User: The target is a globin domain-containing protein from Tylenchomorpha.

Target sequence: MPTLNRLRIQQSFRDAKPLIGQKILRRACTLRNEFKIFLNNLNNELMDQLAMNIFRLLTDCVVNIDFPFKIASTSSAFGKIFAQLCIFGFRPDLFSVIADSMVTECVRNGGAHKRCETLIAWSQLMQFIFSNVRDGYYSEIRQQRRSSLPQQQLFLKQKHNLNTITTRGSL

Starting minibinder: DITRTTNAQVRRMSMSQLKQLYEQTVAEAEEAMEEAAAGNATRAVQRRIRDLADLRKRVGAVILEKDAQ

Co-folded model of the target and the binder:
Amino acid sequence: MPTLNRLRIQQSFRDAKPLIGQKILRRACTLRNEFKIFLNNLNNELMDQLAMNIFRLLTDCVVNIDFPFKIASTSSAFGKIFAQLCIFGFRPDLFSVIADSMVTECVRNGGAHKRCETLIAWSQLMQFIFSNVRDGYYSEIRQQRRSSLPQQQLFLKQKHNLNTITTRGSL
Amino acid sequence: DITRTTNAQVRRMSMSQLKQLYEQTVAEAEEAMEEAAAGNATRAVQRRIRDLADLRKRVGAVILEKDAQ
Repeated sequence: MPTLNRLRIQQSFRDAKPLIGQKILRRACTLRNEFKIFLNNLNNELMDQLAMNIFRLLTDCVVNIDFPFKIASTSSAFGKIFAQLCIFGFRPDLFSVIADSMVTECVRNGGAHKRCETLIAWSQLMQFIFSNVRDGYYSEIRQQRRSSLPQQQLFLKQKHNLNTITTRGSL
Repeated sequence: DITRTTNAQVRRMSMSQLKQLYEQTVAEAEEAMEEAAAGNATRAVQRRIRDLADLRKRVGAVILEKDAQ
């Protein structure tokens, strides 16, 4: 990403407040009913944690705008959170509305000055962020399958017993 | 040593020179951070990381100032 685009992202986010996480969640709900259904399955504590994790992700990415490997690391960790939210109805096709909502709210936070250039810069950054978010998500899904699913499927076919699944929630 | 670049020198640079210095500062910061991660996190290496970060911020501020004019 060009030098000036990275600096525009930093400038546009300088005064961002944690409330931007809640704004992003609200926007995603407005844009996509499936996201609203998912979010309604979360209790208030999980919803507040998700909003704060959105703010933390954005803050970490902006602080480390010049160091793509650090952005990739924090983005991947964010994606792993959503692998743990599949029981609440999260699906990875919802990543796109979260990404679009992040771009829109971050550009709005920066105000009217150079808005088109700021939008281009945030869009490029968000493509990189969510490439790594998706990688983290699927990496975590694969790890969950290795620890439980192949042996579980064989055992379930033999026993027709789902009661042992509760111990997997602790993995 | 680019960390010796003064504020007066930075303010006299063209936009092209500022962007080049910014990217050089980033590249040298990556090298210093790799050296620290490899177990050579001496006091001198950590001071260099800090000095490069300070230069990056000073150069970035001037780039944004010139872009606004």

Expert: All structures here, and every verdict on whether binding rises, falls or holds, are computed rather than measured.

User: What do the binder mutations Val26→Tyr, Gly60→Met and Leu64→Ser do?

Expert: They bring a large predicted loss against the starting design, our first reference. There, Val26 rests against target Asp66 and Phe67, Gly60 grazes target Leu7, and Leu64 covers target Leu7 and Gln11. The mutant has no reliable pose, so crowding at 26 and 60 and lost packing at 64 are only possibilities.

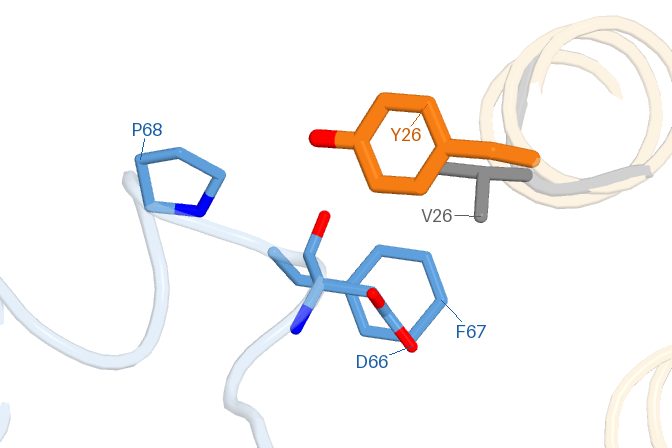
Val26→Tyr is overlaid on the reference pose, with the old side chain gray, the new one orange, and target Asp66, Phe67 and Pro68 blue. These views use one predicted model apiece and draw its polar contacts as dashes; the description keeps to bonds found in a majority of the models.

User: What about Tyr22→Trp, Val26→Tyr and Gly60→Val?

Expert: These are expected to hurt badly. Tyr22 originally contacts target Thr3, Leu7 and Asp66, hydrogen-bonding to the aspartate. The binder now sits elsewhere, with Trp22 on target Val107, Arg115 and Leu119, Tyr26 on Thr104, and Val60 on Leu119. The larger side chains may not fit the original site.

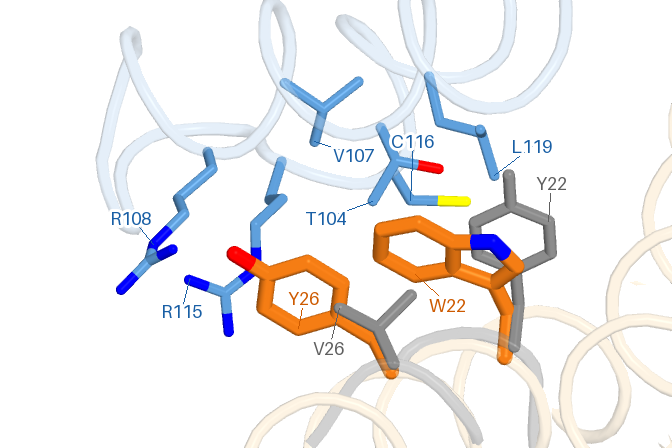
Tyr22→Trp and Val26→Tyr appear near target Thr104, Val107, Arg115 and Leu119, with the old binder overlaid on the new pose.

User: And Arg56→Glu, Ile63→Met and Leu64→Phe?

Expert: The set is computed to be strongly unfavorable. Arg56 normally forms a salt bridge with target Asp66 and leans on Phe67, while Ile63 and Leu64 share target Leu7. No dependable pose emerges, but glutamate could repel the aspartate that arginine attracts.

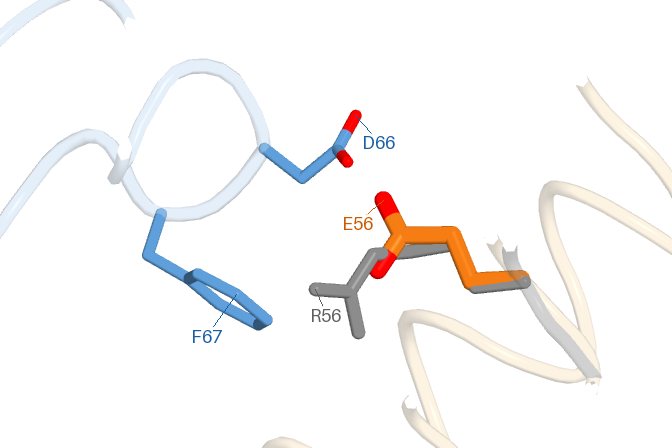
Arg56→Glu is overlaid on the reference pose beside target Asp66 and Phe67.

User: How do Glu30→His and Ile63→Trp fare?

Expert: They are predicted to be very damaging. In the reference, Glu30 only brushes target Phe67 and Phe69, while Ile63 makes a hydrophobic contact with target Leu7. Tryptophan may be too bulky there, though the mutant's placement is uncertain.

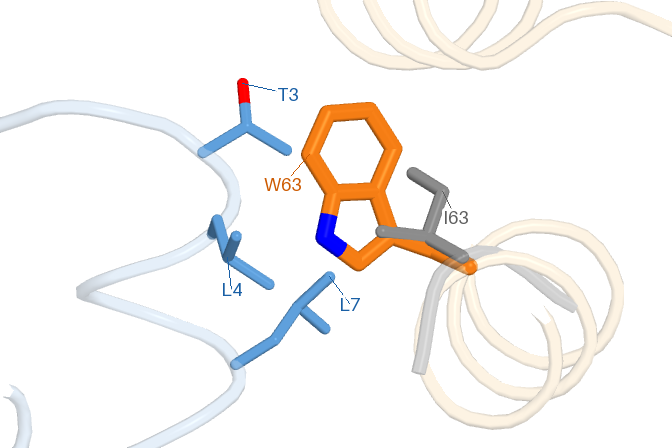
Ile63→Trp is superimposed on the reference near target Thr3, Leu4 and Leu7.

User: What happens with Glu23→Asp and Arg56→Pro?

Expert: The result is a predicted loss. Asp23 preserves the hydrogen bond to target Thr3 and the salt bridge to Arg6, but Pro56 gives up target Asp66 and Phe67. Proline also tends to disrupt helices, making it the likelier cause.

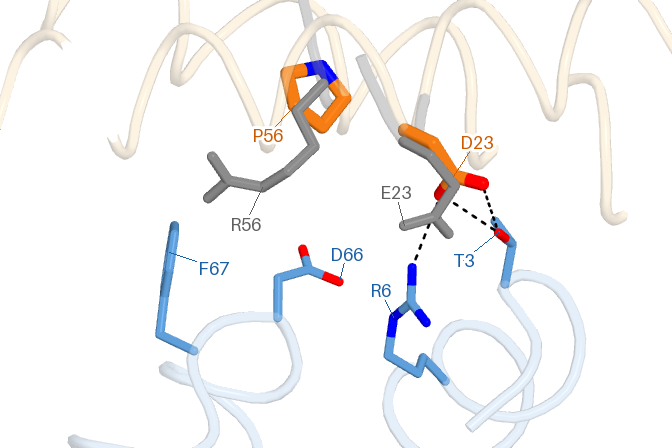
Glu23→Asp and Arg56→Pro are shown with target Thr3, Arg6, Asp66 and Phe67.

User: And Ala53→Pro, Arg56→Met and Glu65→Arg?

Expert: A large loss is predicted, with no trustworthy pose. Neither Ala53 nor Glu65 steadily touches the target, but proline could distort the binder's third helix, and methionine cannot keep the salt bridge to target Asp66.

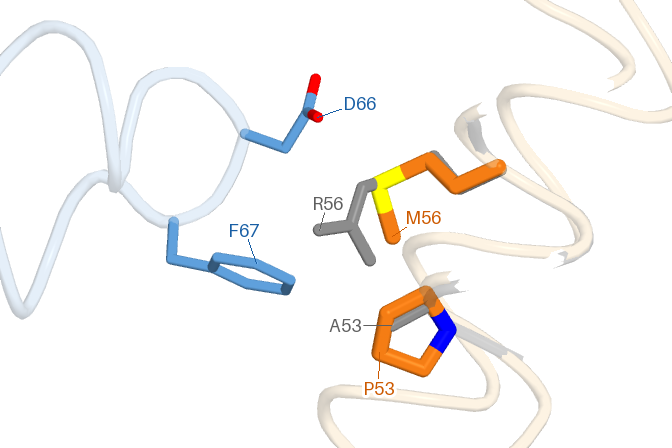
Arg56→Met and Ala53→Pro are overlaid on the reference with target Asp66 and Phe67.

User: What of Thr5→Leu, Ala29→Ser and Glu30→Phe?

Expert: This design is computed to be highly unfavorable. Binder Thr5 lies in a loop without steady target contact, whereas Ala29 sits against target Phe67. Polar serine may suit that ring poorly, but the mutant cannot be placed reliably enough to tell.

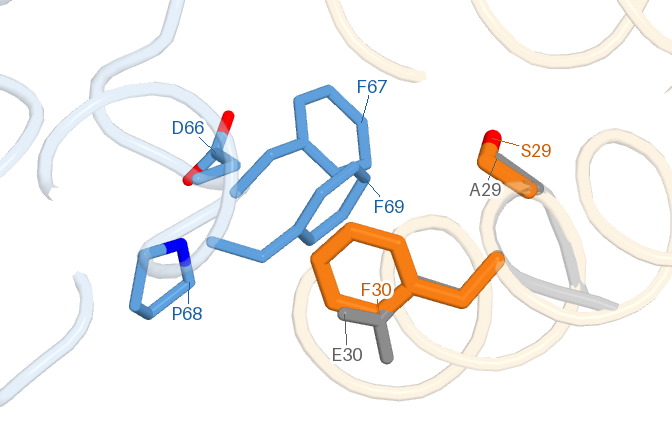
Glu30→Phe and Ala29→Ser are superimposed on the reference near target Phe67 and Phe69.

User: How about Glu30→Tyr, Arg56→Met and Lys57→Arg?

Expert: They give a predicted gain, and this design becomes the reference. Tyr30 settles against target Phe69, which glutamate only skimmed. Met56 loses the salt bridge and just grazes target Asp66 and Phe67, while position 57 has no steady contact before or after. Packing between the aromatic rings may offset the lost bridge, though no mutation is isolated.

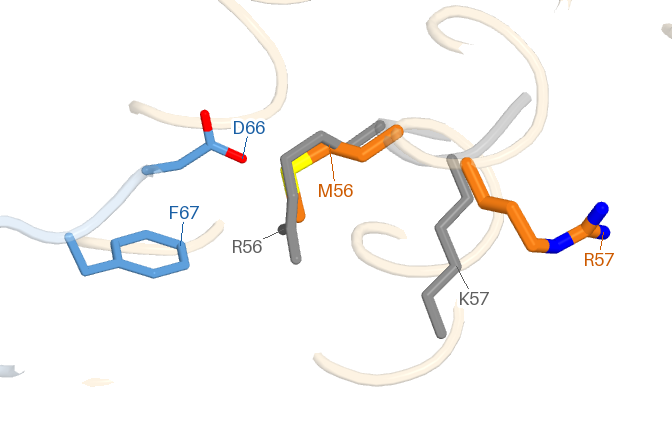
Arg56→Met and Lys57→Arg are shown with target Asp66 and Phe67.

User: What do Lys19→Glu and Asp67→Asn do?

Expert: They are expected to hurt severely, and leave no reliable pose. Lys19 hardly reaches target Thr3, but binder Asp67 contacts target Leu4 and pairs with Arg8. Neutral asparagine would forfeit that salt bridge, a plausible cause.

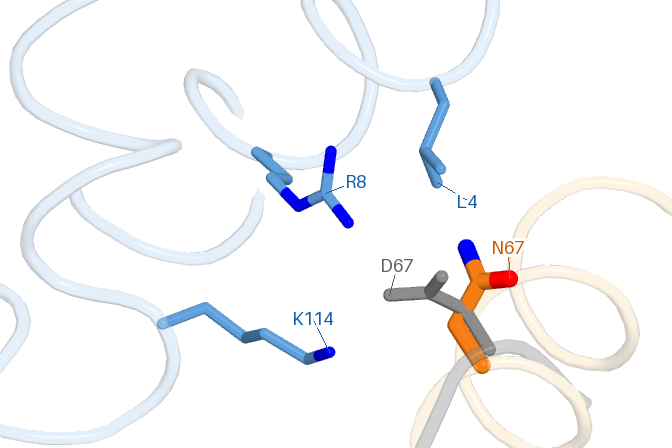
Asp67→Asn is overlaid on the reference near target Leu4, Arg8 and Lys114.

User: And Gln17→Glu, Lys19→Leu and Thr25→Gly?

Expert: These are predicted to be advantageous, and all enter the reference. Leu19 now nestles against target Thr3, perhaps because a nonpolar side chain suits threonine's methyl group. Positions 17 and 25 still lack steady contacts. Elsewhere, binder Met33 picks up target Lys70, and binder Asp67 regains the starting design's salt bridge to target Lys114, so the benefit may be distributed.

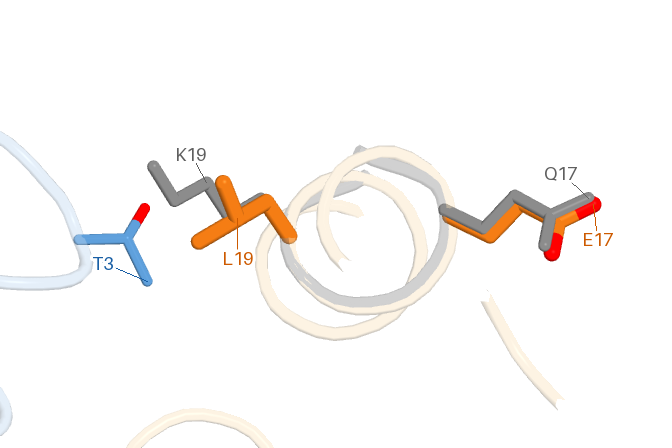
Lys19→Leu and Gln17→Glu are shown with target Thr3.

User: What about Ala29→Phe, Met33→Phe and Asp67→Tyr?

Expert: The predicted loss is large. In the reference, Ala29 and Met33 share target Phe67, and binder Asp67 bridges to target Arg8 and Lys114. The new rings could crowd the first patch and would remove the charge pairing at the second, although the pose is unresolved.

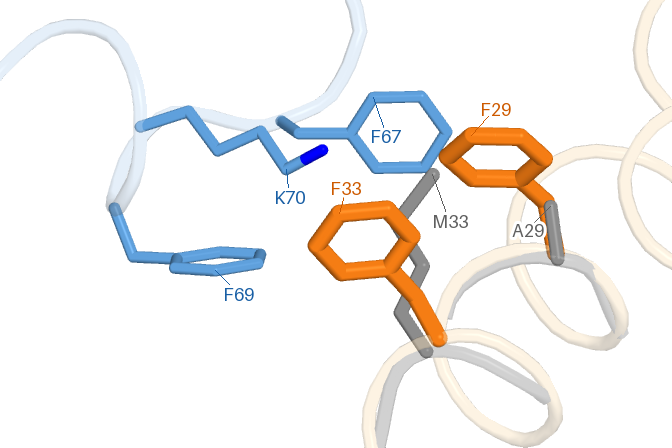
Met33→Phe and Ala29→Phe are overlaid on the reference beside target Phe67, Phe69 and Lys70.

User: How do Tyr22→His, Ala29→Val and Ile63→Leu compare?

Expert: They are predicted to be very damaging. Val29 and Leu63 retain their respective target partners, Phe67 and Leu7. His22, however, keeps only target Thr3, losing Leu7, Asp66 and the hydrogen bond. Its smaller ring seems unable to span the surface that tyrosine covers.

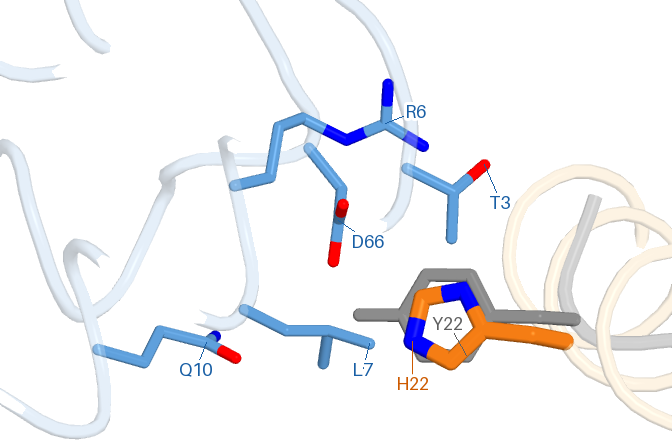
Tyr22→His is shown among target Thr3, Arg6, Leu7, Gln10 and Asp66.

User: And Met56→Arg with Arg57→Glu?

Expert: The pair is expected to help, and both mutations join the reference. Met56 had come to rest against target Asp66; arginine restores the salt bridge there and lies against Phe67. Position 57 remains without a steady partner, so the recovered charge pairing is the likelier explanation.

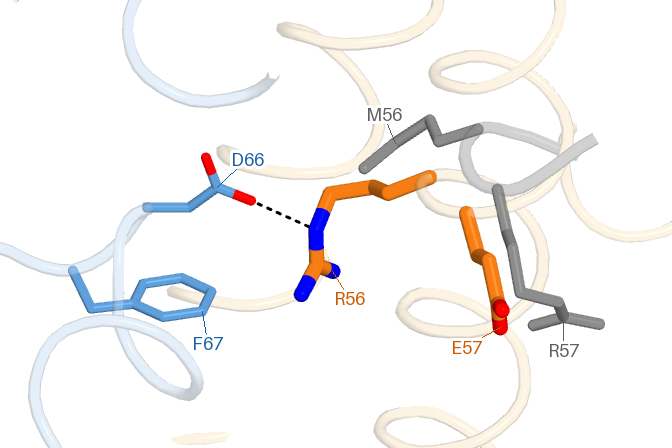
Met56→Arg and Arg57→Glu appear with target Asp66 and Phe67.

User: What happens with Arg4→Ser, Val26→Lys and Glu31→Arg?

Expert: They are computed to be unfavorable. Like valine, Lys26 touches target Asp66, but it also brings a positive charge near target Arg6, suggesting repulsion. Binder positions 4 and 31 make no lasting contact in either design.

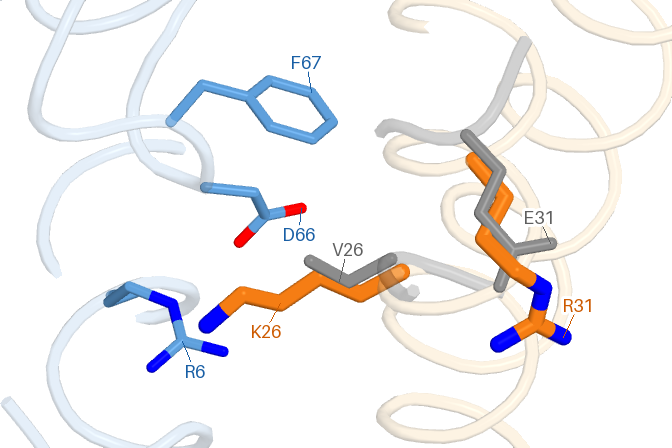
Val26→Lys and Glu31→Arg are shown with target Arg6, Asp66 and Phe67.

User: What of Arg56→Gly, Gly60→Leu and Leu64→Ile?

Expert: They produce a large predicted loss and no dependable pose. Glycine removes the side chain that engages target Asp66 and Phe67, while the other mutations may disturb the fit around target Leu7 and Gln11. Each design enlarging Gly60 has fared poorly, though always with other mutations present.

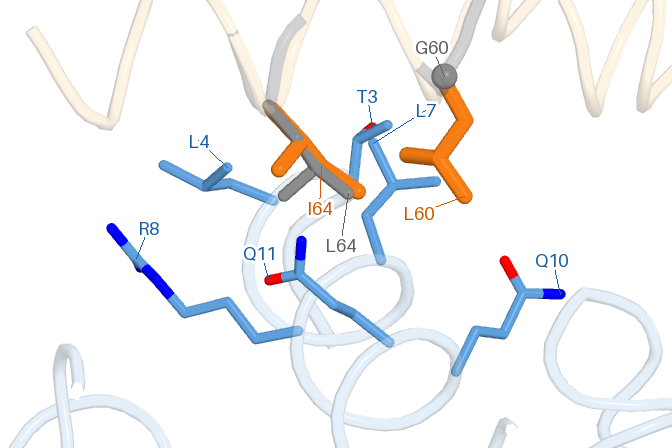
Leu64→Ile and Gly60→Leu are superimposed on the reference near target Leu7 and Gln11.

User: How about Tyr30→Glu, Glu34→Gln and Asp51→Glu?

Expert: These are predicted to be tolerated, with about equal binding, so the reference stays. Position 30 trades target Phe69 for Phe67, which may compensate, and positions 34 and 51 have no steady contacts. This cautions against crediting Tyr30 alone for the earlier gain.

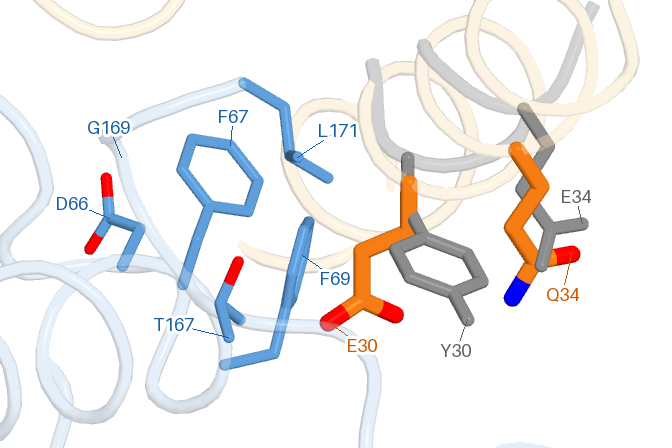
Tyr30→Glu and Glu34→Gln appear with target Asp66, Phe67 and Phe69.

User: And Tyr22→Phe with Tyr30→Met?

Expert: Together they are expected to hurt greatly, leaving the pose uncertain. Phenylalanine lacks the hydroxyl Tyr22 can offer target Asp66, and methionine replaces the ring against target Phe69. Since position 30 accepts glutamate, the lost hydrogen bond is the stronger suspect.

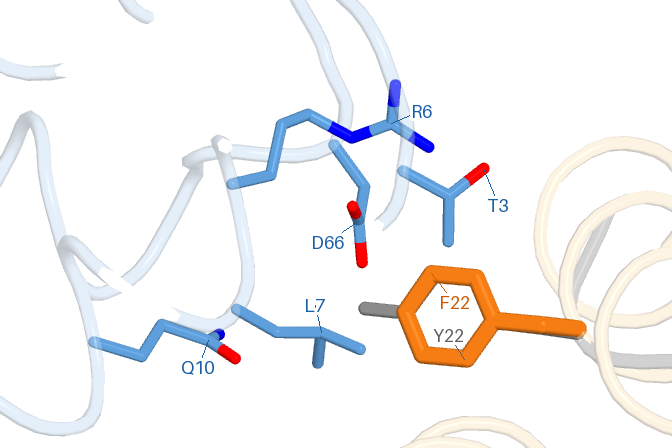
Tyr22→Phe is overlaid on the reference near target Thr3, Leu7 and Asp66.

User: What about Tyr30→Glu with Glu65→Arg?

Expert: Predicted binding is essentially unchanged, and the reference stands. Glu30 again contacts target Phe67 instead of Phe69, while position 65 finds no steady partner with either charge.

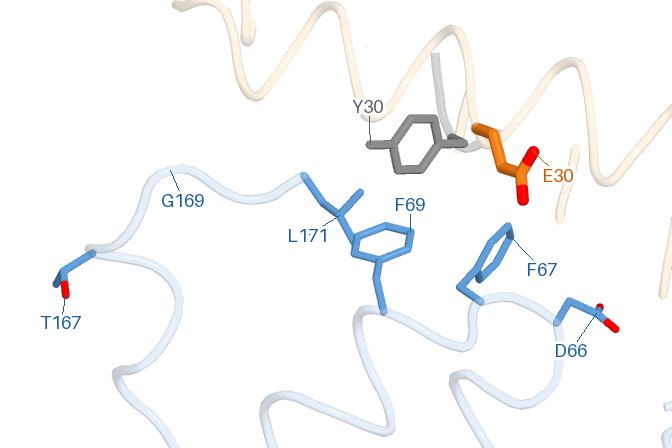
Tyr30→Glu is shown with target Asp66, Phe67 and Phe69.

User: Which design is best overall?

Expert: The current reference, a large predicted gain over the start. It carries Gln17→Glu, Lys19→Leu, Thr25→Gly, Glu30→Tyr and Lys57→Glu, with Arg56 restored, and its interface is confidently modelled.

Final sequence: DITRTTNAQVRRMSMSELLQLYEQGVAEAYEAMEEAAAGNATRAVQRRIRDLADLRERVGAVILEKDAQ

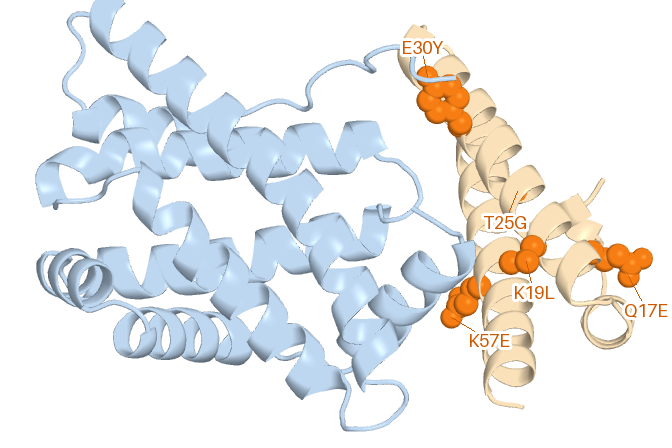
The final complex shows the target in pale blue, the binder in pale orange, and side chains differing from the start as orange spheres.

User: What does this target want from a binder?

Expert: On the binder's second helix, the predictions favor Tyr22 spanning target Thr3, Leu7 and Asp66, and an acid at 23 facing target Arg6. Nonpolar side chains complete that face: Leu19 on target Thr3, Val26 on Asp66, and Ala29 and Met33 on Phe67. Position 30 accepts tyrosine or glutamate.

On the third helix, they favor Arg56 against target Asp66 and Phe67, aliphatic Ile63 and Leu64 around target Leu7, and Asp67 pairing with target Arg8 and Lys114.

They disfavor designs with added bulk at 26, 29, 60 or 63, proline in the third helix, a positive charge near target Arg6, or replacements for binder Tyr22 or Asp67. Because the mutations come in groups, each single-position preference remains an inference.